The binder covered a largely helical patch on a TIGR04076 family protein from the Terrabacteria group, together with the target's N-terminal segment and a nearby tryptophan-bearing loop. The surface mixed aromatic rings and polar side chains with small residues that left the backbone within reach. The binder was a helical minibinder of 70 residues.

Target sequence: MPNLAKKARITVLKKISCSDIAEQYMGDDYKEMDMMPCPYLQEGQEFISDDWGKCPEGFCGWAWADIHQYLVQIMSGGNFTTYAKDEGVAIACCTDGFRPVVFKIERIEE

Starting binder sequence: SMSLVAKVETVLAIVQAIEDPALRRQLAGAEKEMWRDFGREYGPMMMNAAERARYDELLDEFEAIANEPN

Co-folded model of the target and the binder:
């Protein structure tokens, strides 16, 4: 059966560093200057969701769970145009309160 | 931040609302497999026993959608 879902491109748009919050509240075991902003992803980095239901190689599992509801809407043909400008685009972020990462989720039309 | 279970419940509701039955069944099957694998890898860090029990029920709900008649 052909794959009925659309593919999506996930782009790292922005890495945020909440340094003042981290200085005050981050646990001592995790408080390292080199860990902020997120050290695992790079702005401009792209991932393709081309195997439905699998986190792309090199992506973040925590972020995957955080953004998955938006991804499923985009890949199944939904839009967020009551809030976002363009059809087929969602903007979402991981829920790390110290070093959040903002993603663009973009439907690939074939 | 929402619990993992709450995130999966949200995805289930989205899949349930898909109007195209073939797409809904295909996505439900894929989502079940993804969340099963995710729960094996990340579950011990993200869920207590009660949450794990509910999570497993959610996997069954995805499976039921995947097996719906046409």
């Amino acid at each position: 059966m052909p794959n009925l879902a659309k593919k999506a491109r996930i782009t790292v748009l922005k890495k945020i560093s909440c340094s003042d919050i981290a200085e005050q509240y981050m646990g001592d075991d995790y408080k390292e200057m080199d860990m902020m902003p997120c050290p695992y992803l790079q702005e401009g980095q792209e991932f393709i969701s081309d195997d439905w239901g699998k986190c792309p190689e090199g992506f973040c599992g925590w972020a995957w769970a955080d953004i998955h509801q938006y991804l499923v809407q985009i890949m199944s043909g939904g839009n967020f145009t009551t809030y976002a400008k363009d059809e087929g685009v969602a903007i979402a972020c991981c829920t790390d309160g110290f070093r959040p990462v903002v993603f663009k989720i973009e439907r690939i039309e074939e | 931040s929402m619990s993992l279970v709450a995130k999966v419940e949200t995805v289930l509701a989205i899949v349930q609302a898909i109007e195209d039955p073939a797409l809904r069944r295909q996505l439900a099957g894929a989502e079940k497999e993804m969340w099963r694998d995710f729960g094996r890898e990340y579950g011990p860090m993200m869920m207590n026993a009660a949450e794990r029990a509910r999570y497993d029920e959610l996997l069954d709900e995805f499976e039921a959608i995947a097996n719906e008649p046409n």

The binder's first helix lay against target Ala65, Asp66, His68, Gln69 and Gln73. Its second helix ran from the target's N-terminus, past Trp52 and His68, to Gly61 and Trp62. All structures and outcomes were computed rather than measured, with each mutation judged by the interface in a predicted complex. Each step was made from, and compared with, the best design so far, called the reference.

M34H, the first step, ranked far lower than the starting design. Binder Met34, in the second helix, had rested against target Gly53, Trp64 and His68, and with histidine there the binder could not be placed reliably. A rigid, polar ring probably fitted poorly where a flexible chain had lain among the target's aromatic residues.

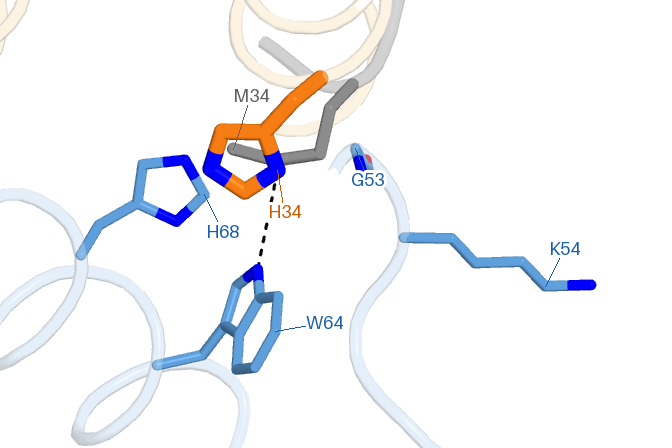
M34H is shown with the old side chain in gray, the new one in orange, and target Gly53, Lys54, Trp64 and His68 in blue. Each close-up shows one of several predicted models, with close polar atoms joined by dashes; some don't hold up in repeat predictions, and the text doesn't count them.

T10W/L27W/Y42I was a much poorer predicted binder. In the reference, binder Thr10 met target Gln69, Leu27 met target Trp52, and Tyr42 covered target Gly61. The variant had no dependable binding mode. The added tryptophans may have crowded the interface, or the tyrosine ring may have been missed, but these effects could not be separated.

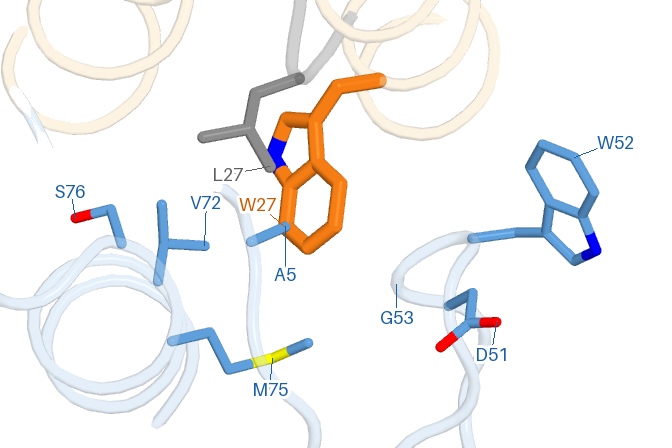
L27W is shown near target Ala5, Trp52, Val72 and Ser76.

I18Q left the ranking about where it was, and was not kept. Binder Ile18 sat in a loop and only grazed target Ser76, while glutamine brushed target Gln73 and Ser76. This edge position seemed to accept either a hydrophobic or a polar side chain.

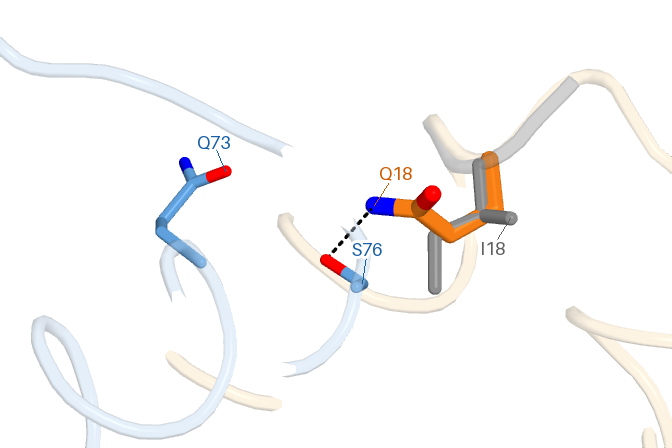
I18Q is shown beside target Gln73 and Ser76.

With I18T/A22E/M34F, the design ranked far lower. Binder Ile18 had been marginal, as had Ala22 near target Met1 and Leu4, whereas binder Met34 had been well engaged with target Gly53, Trp64 and His68. No trustworthy complex emerged. Another ring at position 34 was the likeliest cause, although phenylalanine was not tested alone.

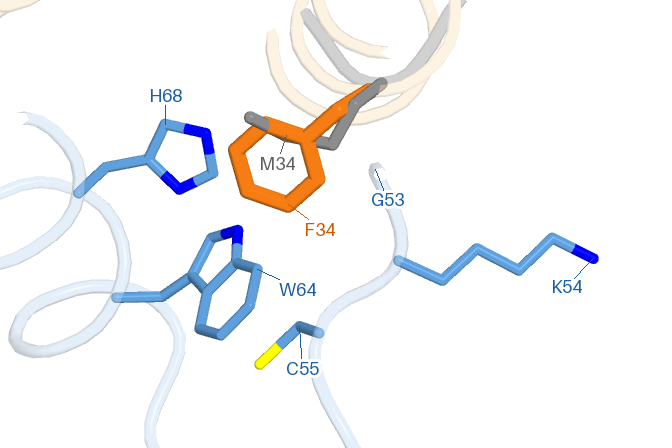
M34F is shown with the variant laid onto the earlier design's pose, near target Gly53, Trp64 and His68.

L27I/M34H/M46W also ranked lower. It replaced the binder side chains that met target Trp52 (Leu27), Trp64 and His68 (Met34), and Trp62 (Met46), and left the binder's placement uncertain. M34H had been harmful by itself and could have accounted for the loss, so little could be concluded about its companions.

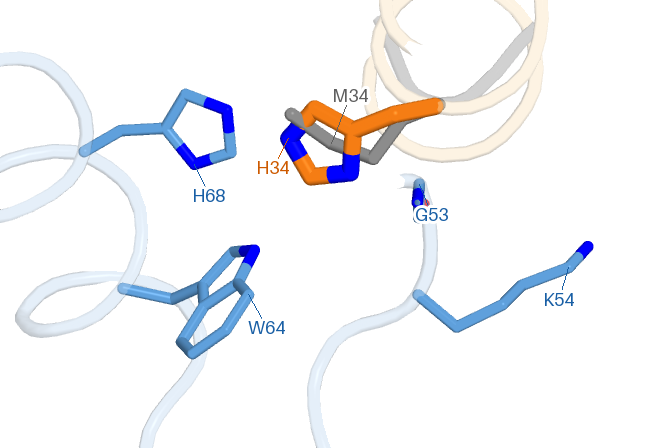
M34H is shown among target Gly53, Lys54, Trp64 and His68.

A30G gave a better predicted binder and became the reference. Binder Ala30, in the second helix, had pressed on target Trp52. Glycine only skimmed target Trp52 and Gly53, while binder Gln26 gained a contact with that tryptophan. Glycine usually costs a helix some stability, but removing the methyl group may have let this helix settle more comfortably around the bulky indole.

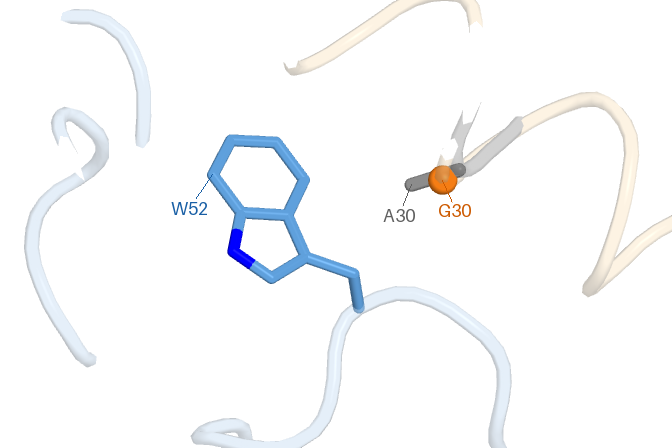
A30G is shown next to target Trp52.

I14S/E31Q/F38M ranked far below the new reference. Binder Ile14 had lain against target Gln69 and Gln73, Glu31 had hydrogen-bonded to target His68, and Phe38 had covered target Gly61, Trp64 and Ala65. The prediction no longer settled on a credible arrangement. Hydrophobic bulk, a negative charge and an aromatic ring disappeared together, and any of them could have mattered.

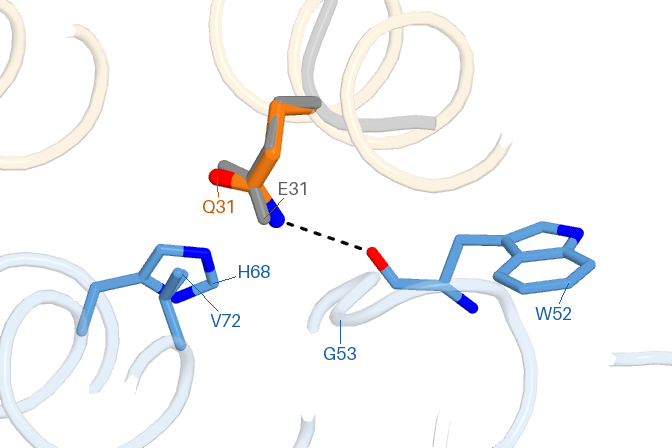
E31Q is shown with target Trp52, Gly53, His68 and Val72.

V11Y made the design a far poorer predicted binder. Binder Val11, in the first helix, had nestled against target His68 and Gln69, and the tyrosine variant could not be positioned with confidence. The space between the binder and target helices was probably too tight for a large ring.

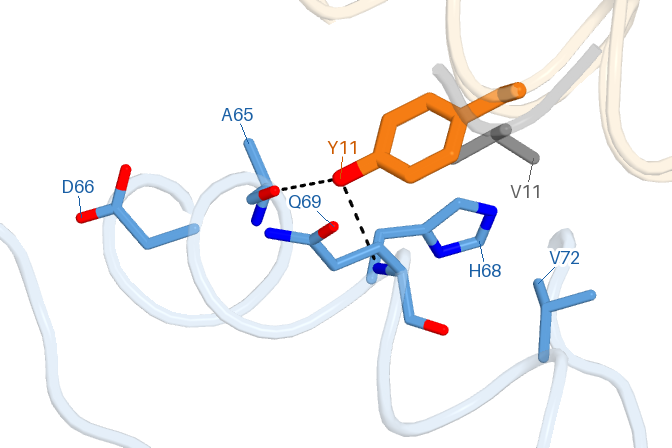
V11Y is shown facing target Ala65, Asp66, His68, Gln69 and Val72.

F38Y ranked higher and was carried forward alongside A30G. Binder Tyr38 kept the phenylalanine's packing against target Gly61, Trp64 and Ala65 and added a hydrogen bond to the Gly61 backbone. Binder Ser1 also picked up a contact with target Thr95. Glycine leaves its backbone accessible, so the new hydroxyl plausibly anchored a ring that already fitted.

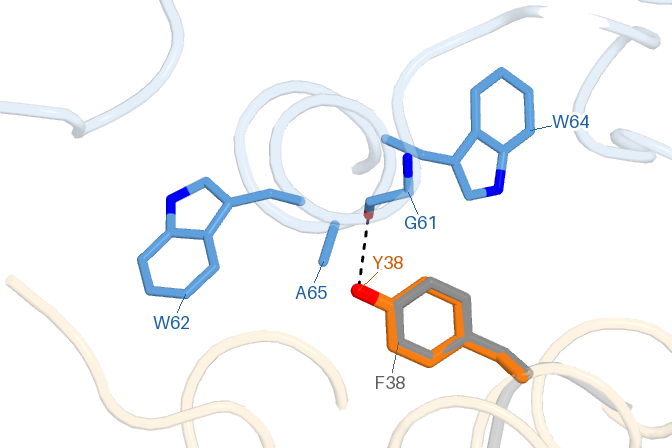
F38Y is shown against target Gly61, Trp62, Trp64 and Ala65.

E19P made no appreciable difference to the ranking and was dropped. Neither glutamate nor proline at this binder loop position held a lasting contact with the target. Binder Met34 gained a contact with target Trp52, without evident benefit.

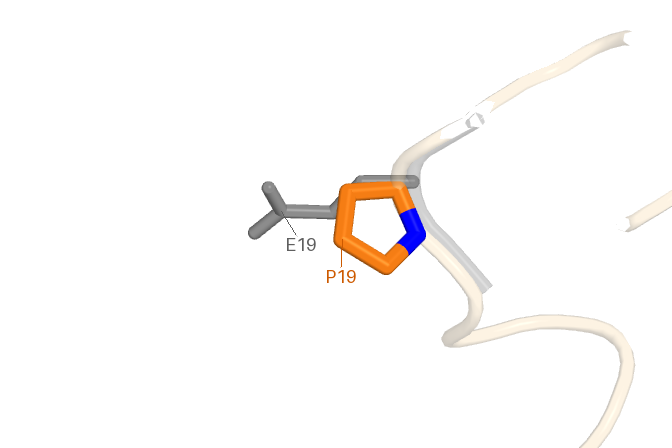
E19P is shown with no target residue close enough to be drawn.

E51Q ranked about level with the reference, which stayed unchanged. Position 51 lay in the binder's third helix and did not engage the target with either side chain, which probably explained why removing its charge mattered so little.

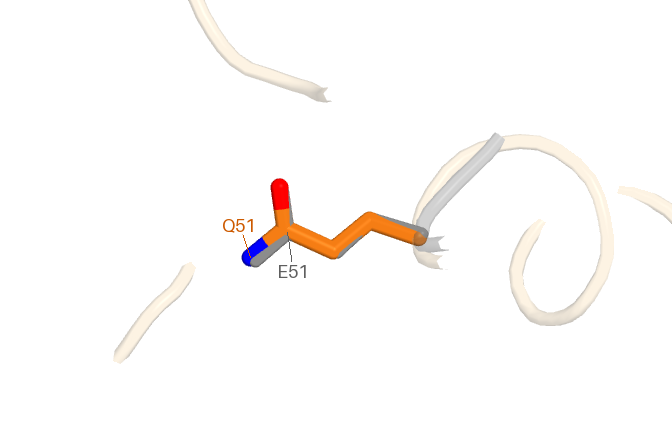
E51Q is shown without target residues, none being near enough to draw.

V11T was a poorer predicted binder. Where binder Val11 had sat firmly against target His68 and Gln69, threonine made only glancing contact with them and with Val72. A new contact between binder Ile14 and target Val72 did not compensate. Threonine resembles valine in shape but swaps a methyl for a hydroxyl, so this result and V11Y together suggested a need for a side chain both compact and nonpolar.

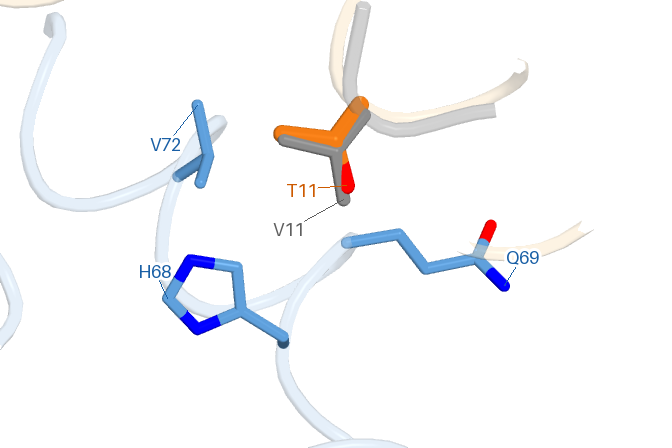
V11T is shown beside target His68, Gln69 and Val72.

Y38H ranked much lower. Histidine retained contact with target Ala65 but lost the packing against Gly61 and Trp64, as well as the backbone hydrogen bond. Binder Lys7 also lost its contact with target Ala65. The smaller, more polar ring apparently could neither cover this surface as phenylalanine and tyrosine had, nor reach as far as the tyrosine hydroxyl.

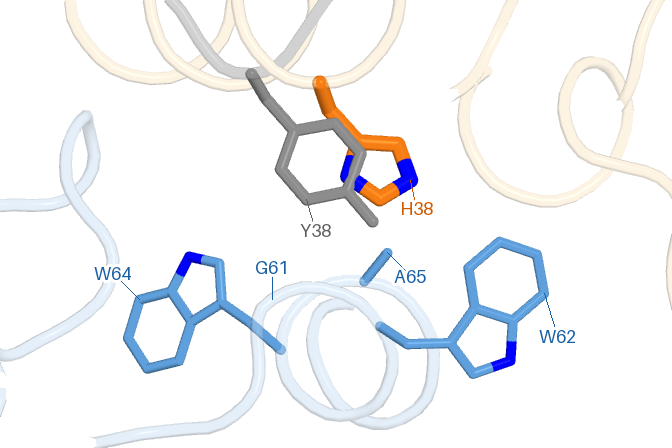
Y38H is shown with target Gly61, Trp62, Trp64 and Ala65.

M34Q was a comparable predicted binder and was not adopted. In this reference, binder Met34 lay against target Trp64 and His68. Glutamine contacted target Gly53 and His68 and hydrogen-bonded to Trp64, while binder Ile14 gained a contact with target Val72. Set beside the histidine and phenylalanine variants, this suggested that a slender, flexible shape mattered more at position 34 than hydrophobicity did.

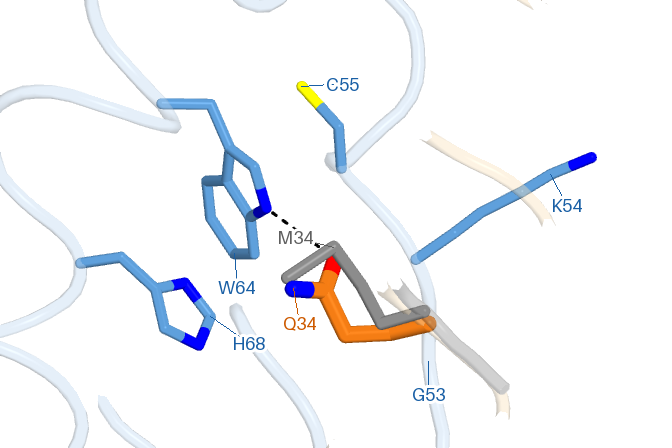
M34Q is shown near target Gly53, Lys54, Cys55, Trp64 and His68.

V5P/A22R/E51Q ranked higher, and all three mutations entered the reference. Binder positions 5 and 51 had no persistent target contact before or after, and Arg22, like the alanine it replaced, only brushed target Leu4. The contacts did not explain the gain. E51Q had been neutral alone, and no single mutation could be credited.

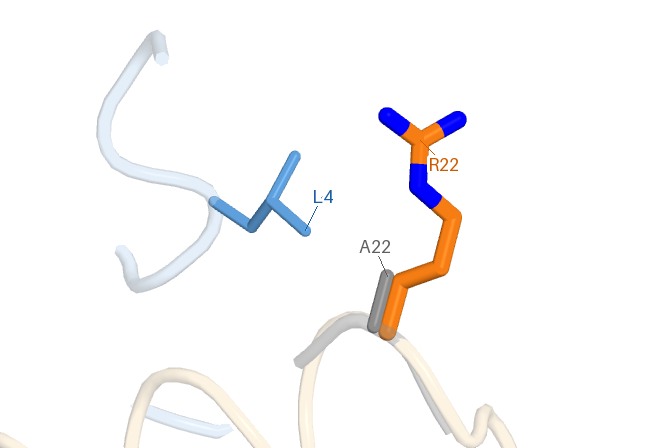
A22R is shown next to target Leu4.

L4M/G30Y/M46I produced a much poorer predicted binder. Binder position 4 still grazed target Ala65, and position 46 still met target Trp62. Binder Tyr30 leaned on target Trp52, which glycine had only skimmed, and binder Tyr42 gained a contact with target Trp62. However, binder Tyr38 lost its packing against target Gly61 and Trp64, and binder Lys7 came away from target Ala65. Bulk at position 30 may have levered the helix out of place, consistent with glycine outranking alanine, although G30Y was not isolated.

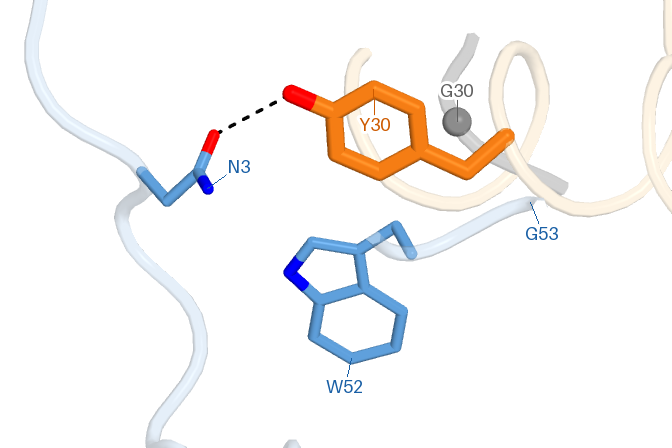
G30Y is shown with target Asn3, Trp52 and Gly53.

E31K ranked far lower. Binder Glu31 had lain against target Trp52 and His68 and hydrogen-bonded to the histidine, and the charge reversal left no reliable model of the complex. A carboxylate can accept a hydrogen bond from histidine, whereas charged lysine cannot. A preference for an acidic residue here would also fit the earlier loss in the step containing E31Q.

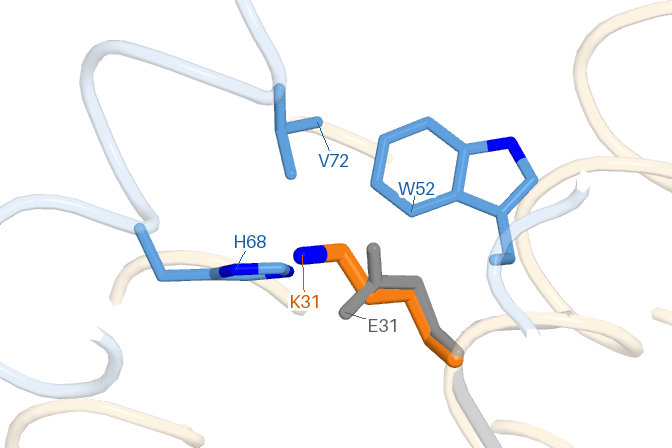
E31K is shown with the variant laid onto the earlier design's pose, near target Trp52, His68 and Val72.

The best design overall carried V5P/A22R/A30G/F38Y/E51Q. It ranked far higher than the starting design, and its interface was predicted with confidence.

Final binder sequence: SMSLPAKVETVLAIVQAIEDPRLRRQLAGGEKEMWRDYGREYGPMMMNAAQRARYDELLDEFEAIANEPN

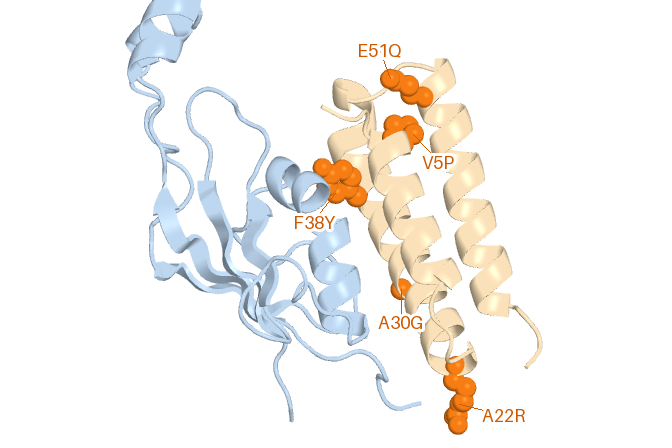
The whole final complex is shown with the target in pale blue, the binder in pale orange, and the side chains that differ from the start as orange spheres.

The predictions favored a binder whose second helix fitted closely around target Trp52, Trp64 and His68. On that helix they preferred glycine at position 30, glutamate at 31 to hydrogen-bond with target His68, a flexible methionine or glutamine at 34, and tyrosine at 38 to combine ring packing with a hydrogen bond to the target Gly61 backbone. On the first helix they preferred a compact, nonpolar valine at 11.

Other binder residues supported the modelled interface but were never varied alone. Lys7 formed a salt bridge with target Asp66, Gln26 hydrogen-bonded to the backbone of target Pro2 and Leu4, and binder Thr10, Ile14, Leu23, Leu27, Trp35, Tyr42 and Met46 supplied packing. Binder positions 18, 19 and 51 tolerated the single mutations tried. The predictions disfavored a large or polar residue at 11, a positive charge at 31, and histidine at 34 or 38. On the weaker evidence of combined mutations, they also argued against phenylalanine at 34 and bulk at 30.